The starting design was a 63-residue minibinder that laid two helices against a helical face of its target, a DUF86 domain-containing protein from Sulfolobaceae.

Target sequence: MEDRLNSLISELLTAVGEMEKITSLPINEFYSSLTNRFSLRYSVSLSVESAFDIAVIILEKCFNEMVDGYKDAFDKLYAHGIITKEVSEGLKKISAMRNIIVHRYWTVDDIRIYNECKEWIIKTLREFIDEVKSFECNP

Starting binder sequence: MSREVAIRFYRFGLRRLRRAERRLARFRAAGGERDPEKFQLISDEVIWGAEIASFFLNVIRSQ

A model of the two together, with the target as the first chain:
């Protein structure tokens, strides 16, 4: 469990690091680069997918609970006191953004994603990492 | 993006693709095509994993 959990945390940190790098570019440089626009979409999606997998591991191994989707996973982490309400609500919003990227890709607004990453998404993901790393599972 | 990061994302995409393929196979084995909305959502996940893997493979090859 700990090795897999650490691997997922490392992958999440890598995705967040790429978000930080991409959103450090001036917005005009970001928007003119198709590579950076798609890298940002994929980094956001990978980050919340990793956060979900972390949640599944904790809930199944430490609490013997199954989860039914992103909202349920993050609600349950909050209910167990593992993450704050602010982090849980933020992760649910990021999962909604991920669903648009995957299922409604023709509606994606890269400028909005860039701004939301700078304003709150990166912060939410880093707080999630800190909160999860502080949790100890006593079987 | 560094080559190391692109390789990590490529491998992550491959894992997502394989997971989605297994989920689709289980869904079909249970007769799930009778639920076309859910079938489309699961199929989208297969396409998504393939797109991630393809994108980062191209980033790797461009370096």
């Amino acid at each position: 469990m700990e090795d897999r959990l650490n691997s997922l945390i490392s992958e999440l940190l890598t995705a967040v690091g790429e978000m930080e790098k991409i959103t450090s570019l001036p917005i005009n440089e970001f928007y003119s680069s198709l590579t950076n626009r798609f890298s940002l979409r994929y980094s956001v999606s990978l980050s919340v997918e990793s956060a979900f997998d972390i949640a599944v591991i904790i809930l199944e191994k430490c609490f013997n609970e199954m989860v039914d989707g992103y909202k349920d996973a993050f609600d349950k982490l909050y209910a167990h006191g593992i993450i704050t309400k602010e982090v849980s609500e933020g992760l649910k919003k990021i999962s909604a953004m991920r669903n648009i990227i995957v299922h409604r890709y023709w509606t994606v607004d890269d400028i909005r994603i860039y701004n939301e990453c700078k304003e709150w998404i990166i912060k939410t993901l880093r707080e999630f990492i800190d909160e999860v790393k502080s949790f100890e599972c006593n079987p | 993006m560094s080559r190391e990061v692109a390789i990590r994302f490529y491998r992550f995409g491959l894992r997502r693709l394989r997971r989605a393929e297994r989920r689709l196979a289980r869904f079909r084995a249970a007769g799930g095509e009778r639920d076309p909305e859910k079938f489309q959502l699961i199929s989208d996940e297969v396409i998504w994993g393939a797109e991630i893997a393809s994108f980062f493979l191209n980033v790797i090859r461009s370096q």

All structures, and all judgments of stronger, weaker or unchanged binding, came from computation rather than measurement.

On the binder's first helix, Val5, Phe9 and Phe12 covered a strip formed by target Thr14, Ala15, Glu18, Leu46 and Glu49. Binder Arg8 donated hydrogen bonds, while Arg15, Arg16 and Arg19 paired with acidic target side chains. On the second helix, Leu41 and Asp44 met target His103, Glu45 paired with target Arg98, and Trp48, Ile52, Phe55 and Phe56 gathered around target Tyr42. Each mutant was compared with its parent, the best design up to that point.

## Mutant 1: Glu45Leu/Phe55Ile

Glu45Leu/Phe55Ile, both on the second helix, was predicted to bind far worse. In the parent, Glu45 formed a salt bridge with target Arg98, and Phe55 lay across target Thr35, Phe38 and Tyr42. The mutant could not be placed reliably on the target, so its contacts were unknown. Losing the charge, the ring or both may have been responsible.

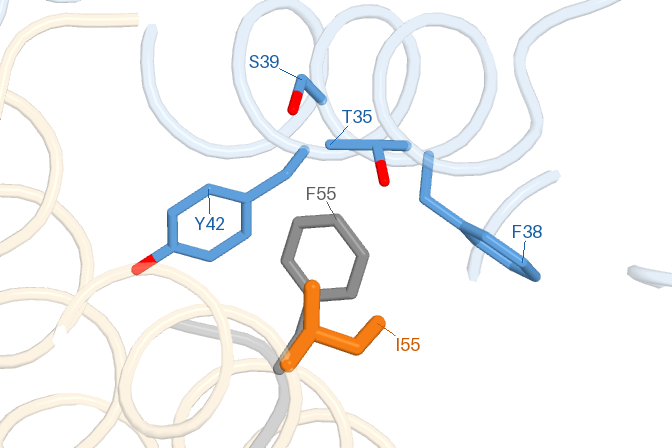
Phe55Ile near target Thr35, Phe38 and Tyr42, with the old side chain gray, the new one orange and target residues blue. Throughout, dashed lines are the polar contacts of just the one model drawn; some don't hold up in repeat predictions, and the text doesn't count them.

## Mutant 2: Phe12Tyr/Arg16His

On the first helix, Phe12Tyr/Arg16His was predicted to be harmless but no improvement, and the parent stayed. Tyr12 preserved the packing against target Leu46 and Glu49. His16 gave up the arginine's salt bridges to target Glu49 and Asp53 and only grazed the surface, suggesting that those bridges added little or that the tyrosine compensated.

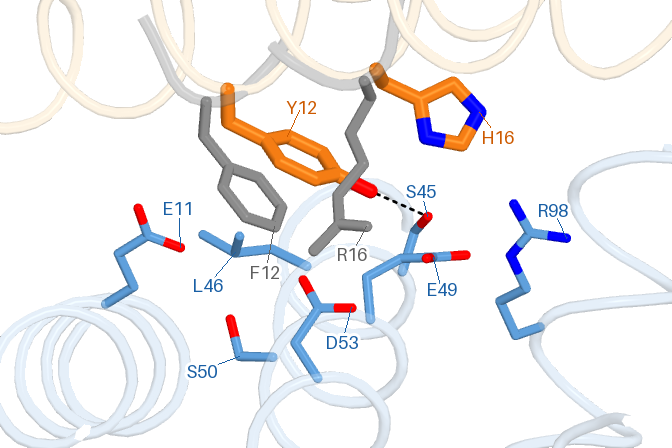
Phe12Tyr/Arg16His with target Leu46, Glu49, Asp53 and Arg98.

## Mutant 3: Ile47Arg/Ile52Val

Ile47Arg/Ile52Val was predicted to improve binding and became the new parent. Ile47, on the second helix, had made no lasting contact, whereas the longer arginine hydrogen-bonded to the backbone of target Val102 and rested against target Tyr105. Val52 touched target Tyr42, as isoleucine had. The arginine's reach offered a plausible explanation, but the two mutations were not tested separately.

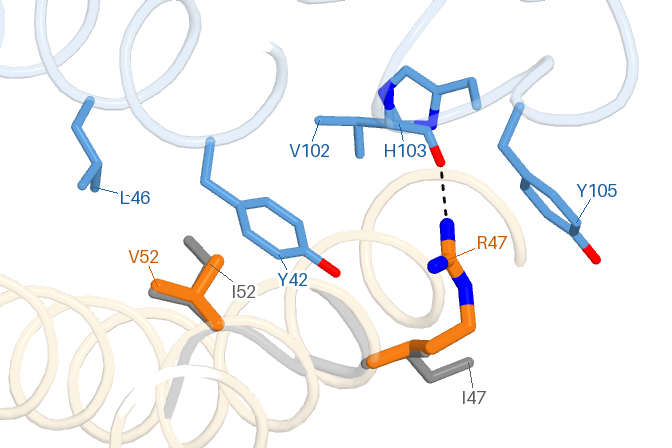
Ile47Arg/Ile52Val with target Tyr42, Val102 and Tyr105.

## Mutant 4: Phe9Gln/Glu45Asn

Phe9Gln/Glu45Asn was computed to be unfavorable and was dropped. The Phe9 ring had spanned target Thr14, Ala15, Glu18 and Leu46, of which glutamine reached only the threonine. Asn45 replaced the salt bridge to target Arg98 with a hydrogen bond. Binder Arg16 gained polar contacts, but these apparently could not offset reduced nonpolar packing and a lost charge pair.

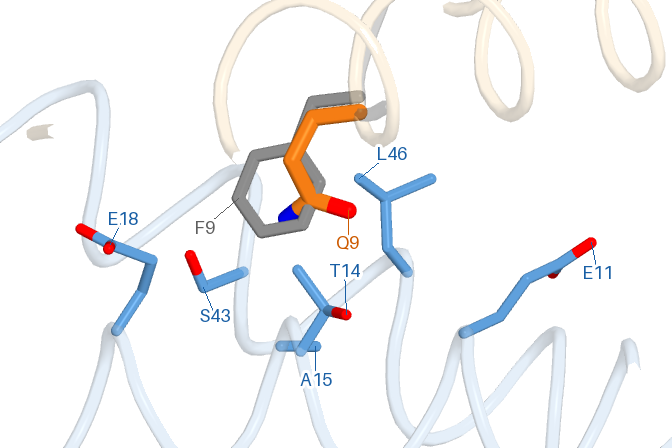
Phe9Gln among target Thr14, Ala15, Glu18 and Leu46.

## Mutant 5: Arg8Thr/Pro36Ile

Arg8Thr/Pro36Ile was expected neither to help nor to hurt, and was not kept. Thr8 lost the hydrogen bond to target Ser10 but sat against target Glu11 and Thr14, perhaps an even trade. Binder position 36, on the second helix, had no consistent contact with the target as either residue.

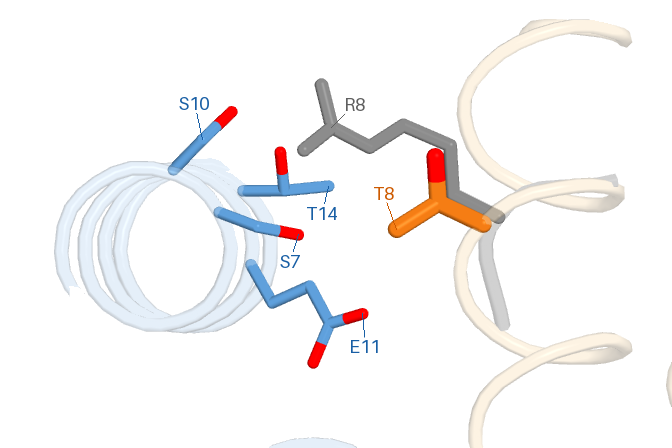
Arg8Thr beside target Ser10, Glu11 and Thr14.

## Mutant 6: Asp44Arg/Phe55Ile

Asp44Arg/Phe55Ile was predicted to impair binding severely. Despite the reversed charge, Arg44 still touched and hydrogen-bonded to target His103. Ile55 retained target Tyr42 but lost target Thr35, Phe38 and Ser39. A second large loss involving Phe55Ile suggested that a short, branched side chain could not replace the broad ring, although neither mutant isolated that change.

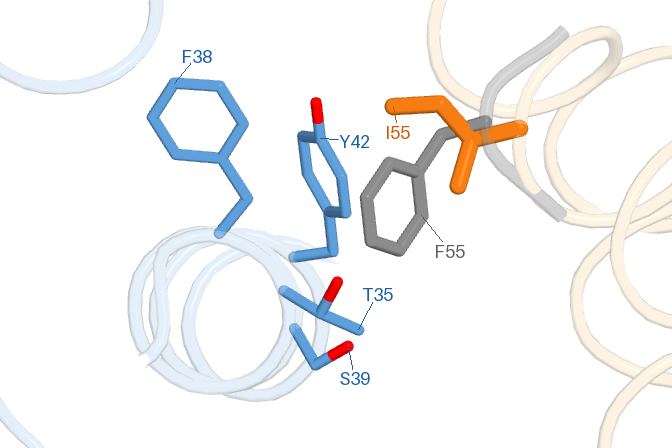
Phe55Ile with target Thr35, Phe38, Ser39 and Tyr42.

## Mutant 7: Asp44Thr/Phe55Thr

With Asp44Thr/Phe55Thr, the design was predicted to bind far worse. Thr44 lay against target Val102 and His103 without the aspartate's hydrogen bond. Thr55 made a hydrogen bond to target Tyr42 but left the rest of the phenylalanine's patch uncovered. As with isoleucine, the smaller footprint at binder position 55 was a likely cost.

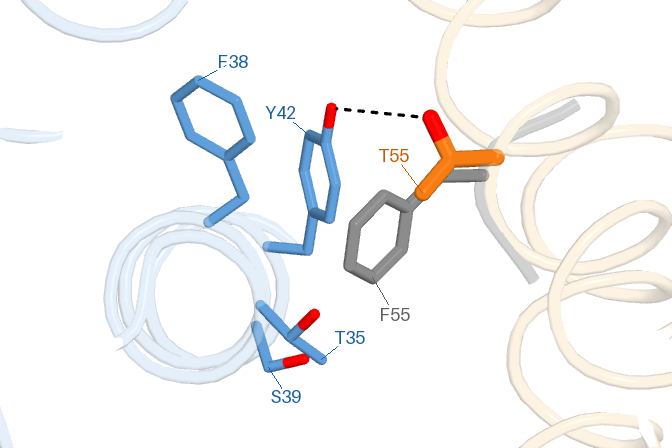
Phe55Thr with target Thr35, Phe38, Ser39 and Tyr42.

## Mutant 8: Arg8Thr/Trp48Ile

Arg8Thr/Trp48Ile was expected to hurt, so the parent stood. Trp48 had fitted against target Tyr42, Ser45, Ile101 and Val102, with hydrogen bonds to target Ser45 and Glu49. Isoleucine, smaller and without a polar group, kept only the valine contact. Thr8 again lost the bond to target Ser10, but its tolerance in mutant 5 pointed to the missing tryptophan as the likelier cause.

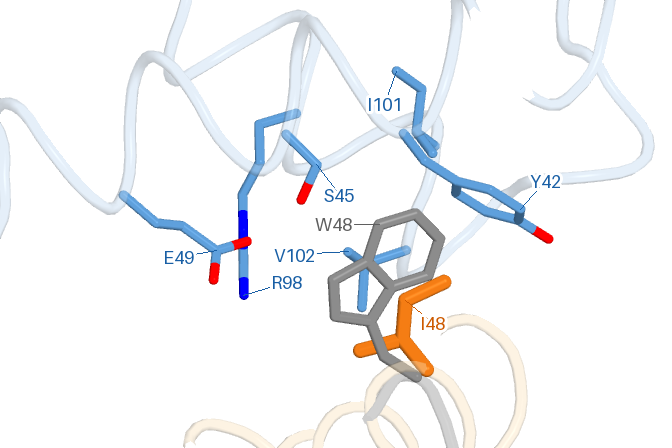
Trp48Ile among target Tyr42, Ser45, Glu49, Ile101 and Val102.

## Mutant 9: Phe9Gln/Phe55Tyr

Phe9Gln/Phe55Tyr, with one mutation on each helix, was predicted to bind worse. Gln9 touched only target Leu46, and Tyr55 only target Tyr42, so both phenylalanine patches shrank. Even an added hydroxyl may have displaced the ring at binder position 55, although Phe9Gln could have accounted for the result by itself.

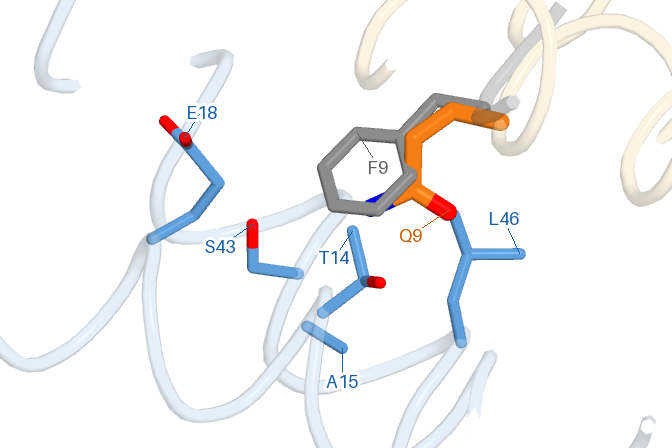
Phe9Gln near target Thr14, Ala15, Glu18 and Leu46.

## Mutant 10: Phe12Asp/Glu45Lys

The pair Phe12Asp/Glu45Lys was computed to be unfavorable. Asp12 abandoned the packing against target Leu46 and Glu49 and put a negative charge near target Glu11. Lys45 placed a positive charge beside target Arg98, where a salt bridge had been. Repulsion at either site could have outweighed the packing gained elsewhere.

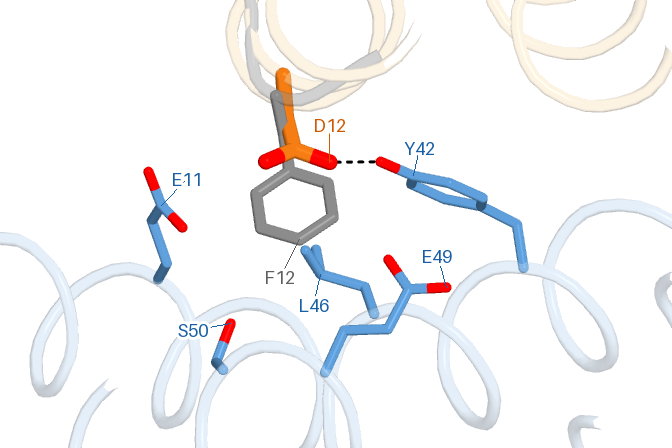
Phe12Asp beside target Glu11, Leu46 and Glu49.

## Mutant 11: Phe12Thr/Val52Tyr

Phe12Thr/Val52Tyr was predicted to bind better, and both mutations were carried forward. The small, uncharged Thr12 fitted against target Glu11 and Leu46. Tyr52 kept the contact with target Tyr42 and extended to target Phe38, packing against it and hydrogen-bonding to its backbone.

Neighboring binder residues adjusted: Phe9 reached target Tyr42 and Arg16 gained a salt bridge to target Glu11, while Trp48 lost its hydrogen bonds. The tyrosine's added contacts may have driven the gain, but the smaller residue at binder position 12 may also have let the helices settle differently.

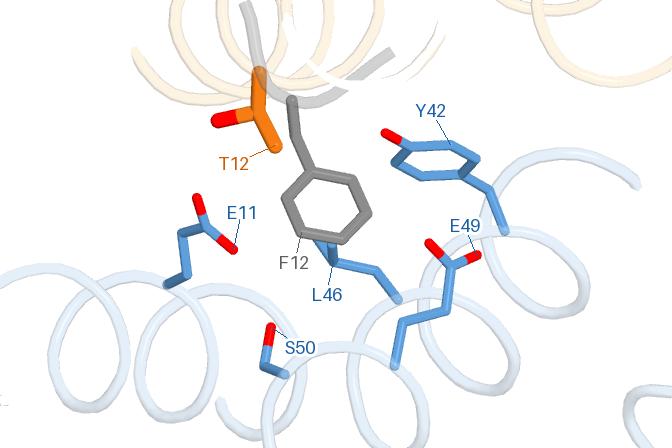
Phe12Thr with target Glu11, Tyr42, Leu46 and Glu49.

## Mutant 12: Trp48Ile/Phe55Thr

Against this new parent, Trp48Ile/Phe55Thr was expected to hurt badly. Ile48 held on to target Tyr42 and Val102 but lost target Ser45, and Thr55 exchanged target Thr35 and Phe38 for target Tyr42. Binder Tyr52 picked up contacts nearby, yet seemed unable to make up for two missing aromatic side chains.

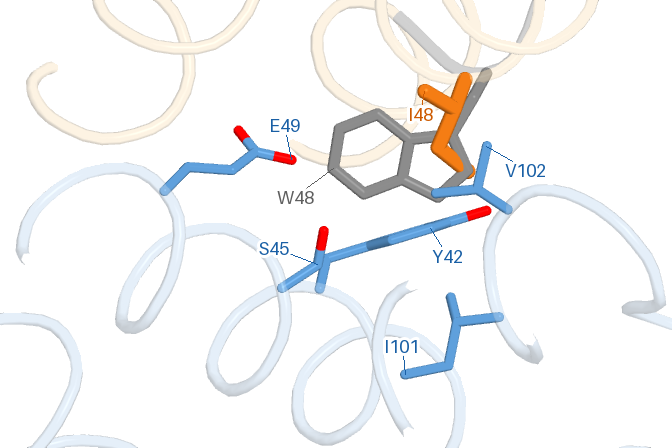
Trp48Ile near target Tyr42, Ser45 and Val102.

## Mutant 13: Phe9Trp/Leu41Asn

Phe9Trp/Leu41Asn was computed to be strongly unfavorable. The local contacts hardly explained so large an effect: Trp9 kept most of the phenylalanine's partners, trading target Tyr42 for target Ser43, and Asn41 still met target His103. However, binder Tyr52 lost its hold on target Phe38. The bulkier ring may have shifted the binder, or polar asparagine may have been a poor substitute for leucine.

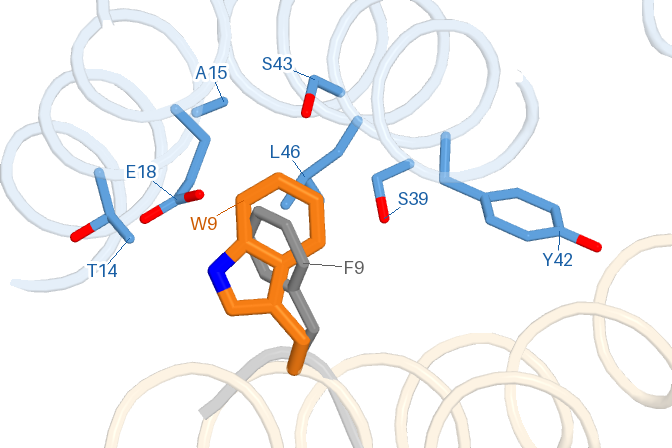
Phe9Trp among target Thr14, Glu18, Tyr42, Ser43 and Leu46.

## Mutant 14: Val5Tyr/Arg8Gly

Val5Tyr/Arg8Gly, early in the first helix, was predicted to impair binding greatly. Tyr5 touched target Thr14 but no longer target Glu18, and Gly8 lost the hydrogen bonds to target Ser10 and Thr14. Binder Tyr52 again came away from target Phe38. Glycine also tends to destabilize helices, which may have added to the cost.

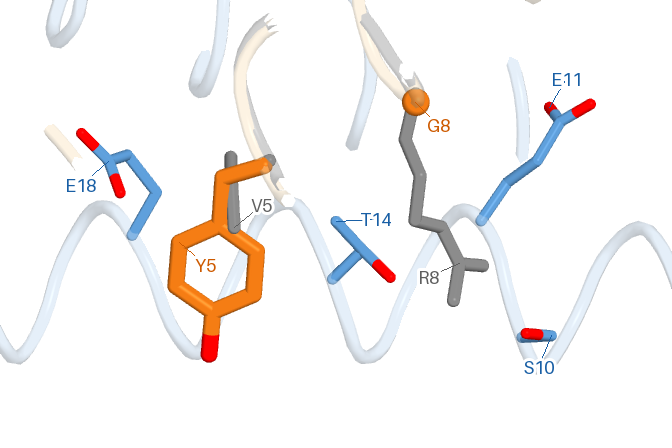
Val5Tyr/Arg8Gly with target Ser10, Thr14 and Glu18.

## Mutant 15: Arg19Asp/Phe56Trp

The Arg19Asp/Phe56Trp mutant was predicted to bind worse. On the first helix, Asp19 lost the salt bridge to target Asp53 and found no other partner. On the second, Trp56 lay against target Ser39 instead of target Tyr42. Either the missing charge pair or the lost aromatic contact could have been responsible.

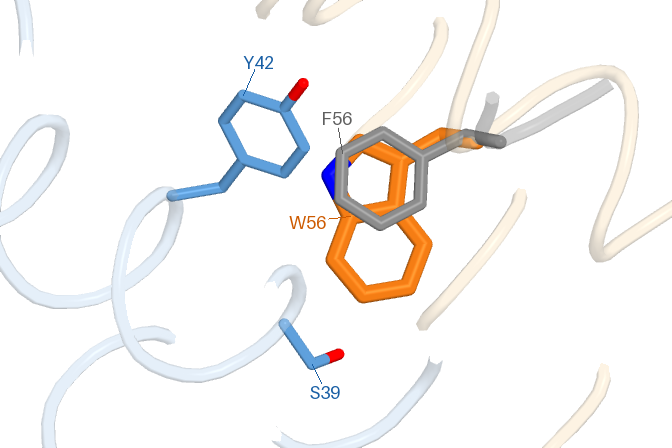
Phe56Trp beside target Ser39 and Tyr42.

## Mutant 16: Arg8Met/Asp44Ser

Arg8Met/Asp44Ser was expected to hurt and was set aside. Met8 replaced the hydrogen bonds to target Ser10 and Thr14 with packing against target Glu11 and Thr14. Ser44 merely brushed target Val102 and His103, losing the aspartate's hydrogen bond. Binder Tyr52 also lost its bond to the target backbone, so the cost may have been spread over several polar contacts.

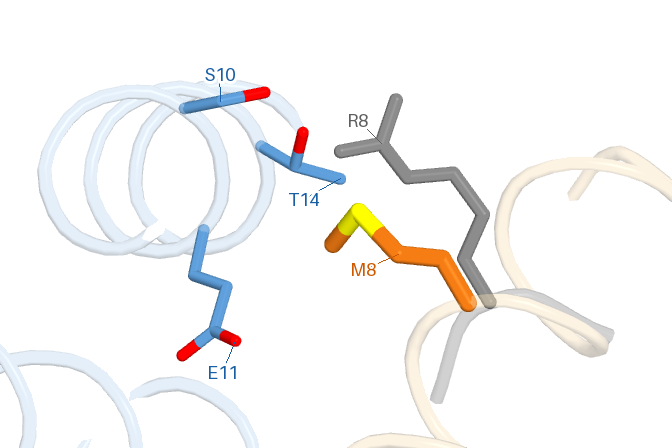
Arg8Met near target Ser10, Glu11 and Thr14.

## Mutant 17: Arg47Ile/Ala50Thr

Arg47Ile/Ala50Thr was predicted to leave binding about the same, and the parent was retained. Restoring isoleucine removed the contacts with target Val102 and Tyr105, while binder position 50 had no lasting contact before or after. This cast doubt on the simple reading of mutant 3: the arginine might have mattered only in that earlier setting, or Ile52Val might have supplied the gain.

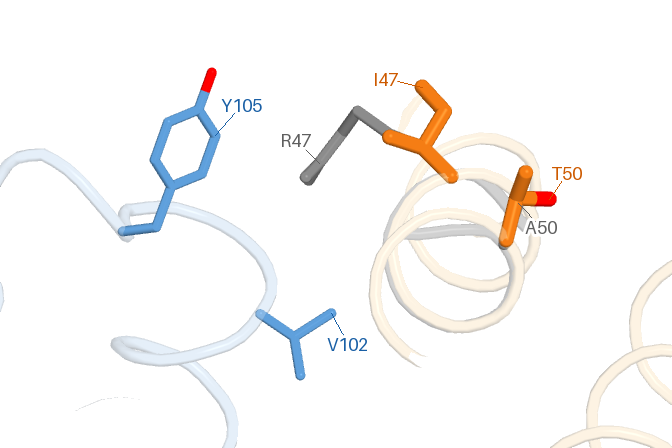
Arg47Ile/Ala50Thr with target Val102 and Tyr105.

## What the target wants from a binder

The best design overall was mutant 11, which differed from the start by Phe12Thr/Ile47Arg/Ile52Tyr. It was predicted to bind far better than the starting design, with a confidently modelled interface.

Final binder sequence: MSREVAIRFYRTGLRRLRRAERRLARFRAAGGERDPEKFQLISDEVRWGAEYASFFLNVIRSQ

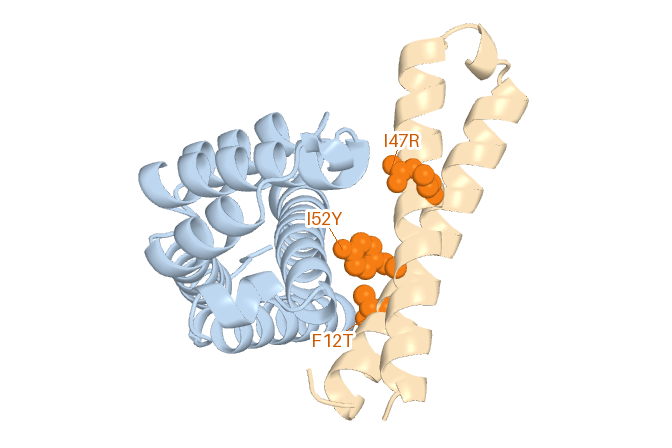
The final complex, with the target pale blue, the binder pale orange and the side chains that differ from the start as orange spheres.

Because mutations came in pairs, the preferences of single positions remained inferences. The predictions favored an interface carried by aromatic binder residues: Phe9 over target Thr14, Ala15, Glu18 and Leu46, Trp48 between target Tyr42 and Val102, Tyr52 against target Phe38 and Tyr42, and Phe55 over target Thr35 and Phe38. Binder position 12 accepted either a ring or threonine, the latter alongside Tyr52.

Around this core, the predictions favored complementary polar groups, with binder Glu45 facing target Arg98, Asp44 bonding to target His103, and Arg19 facing target Asp53. Binder Arg8, Arg16 and Arg47 each appeared replaceable in at least one setting, so a visible contact was not always a necessary one.

The changes to avoid, by these predictions, were smaller side chains at binder positions 9, 48 and 55, and like charges beside target Glu11 or Arg98. More tentatively, they also disfavored extra bulk at binder positions 5, 9 and 56, glycine at position 8 and asparagine in place of Leu41.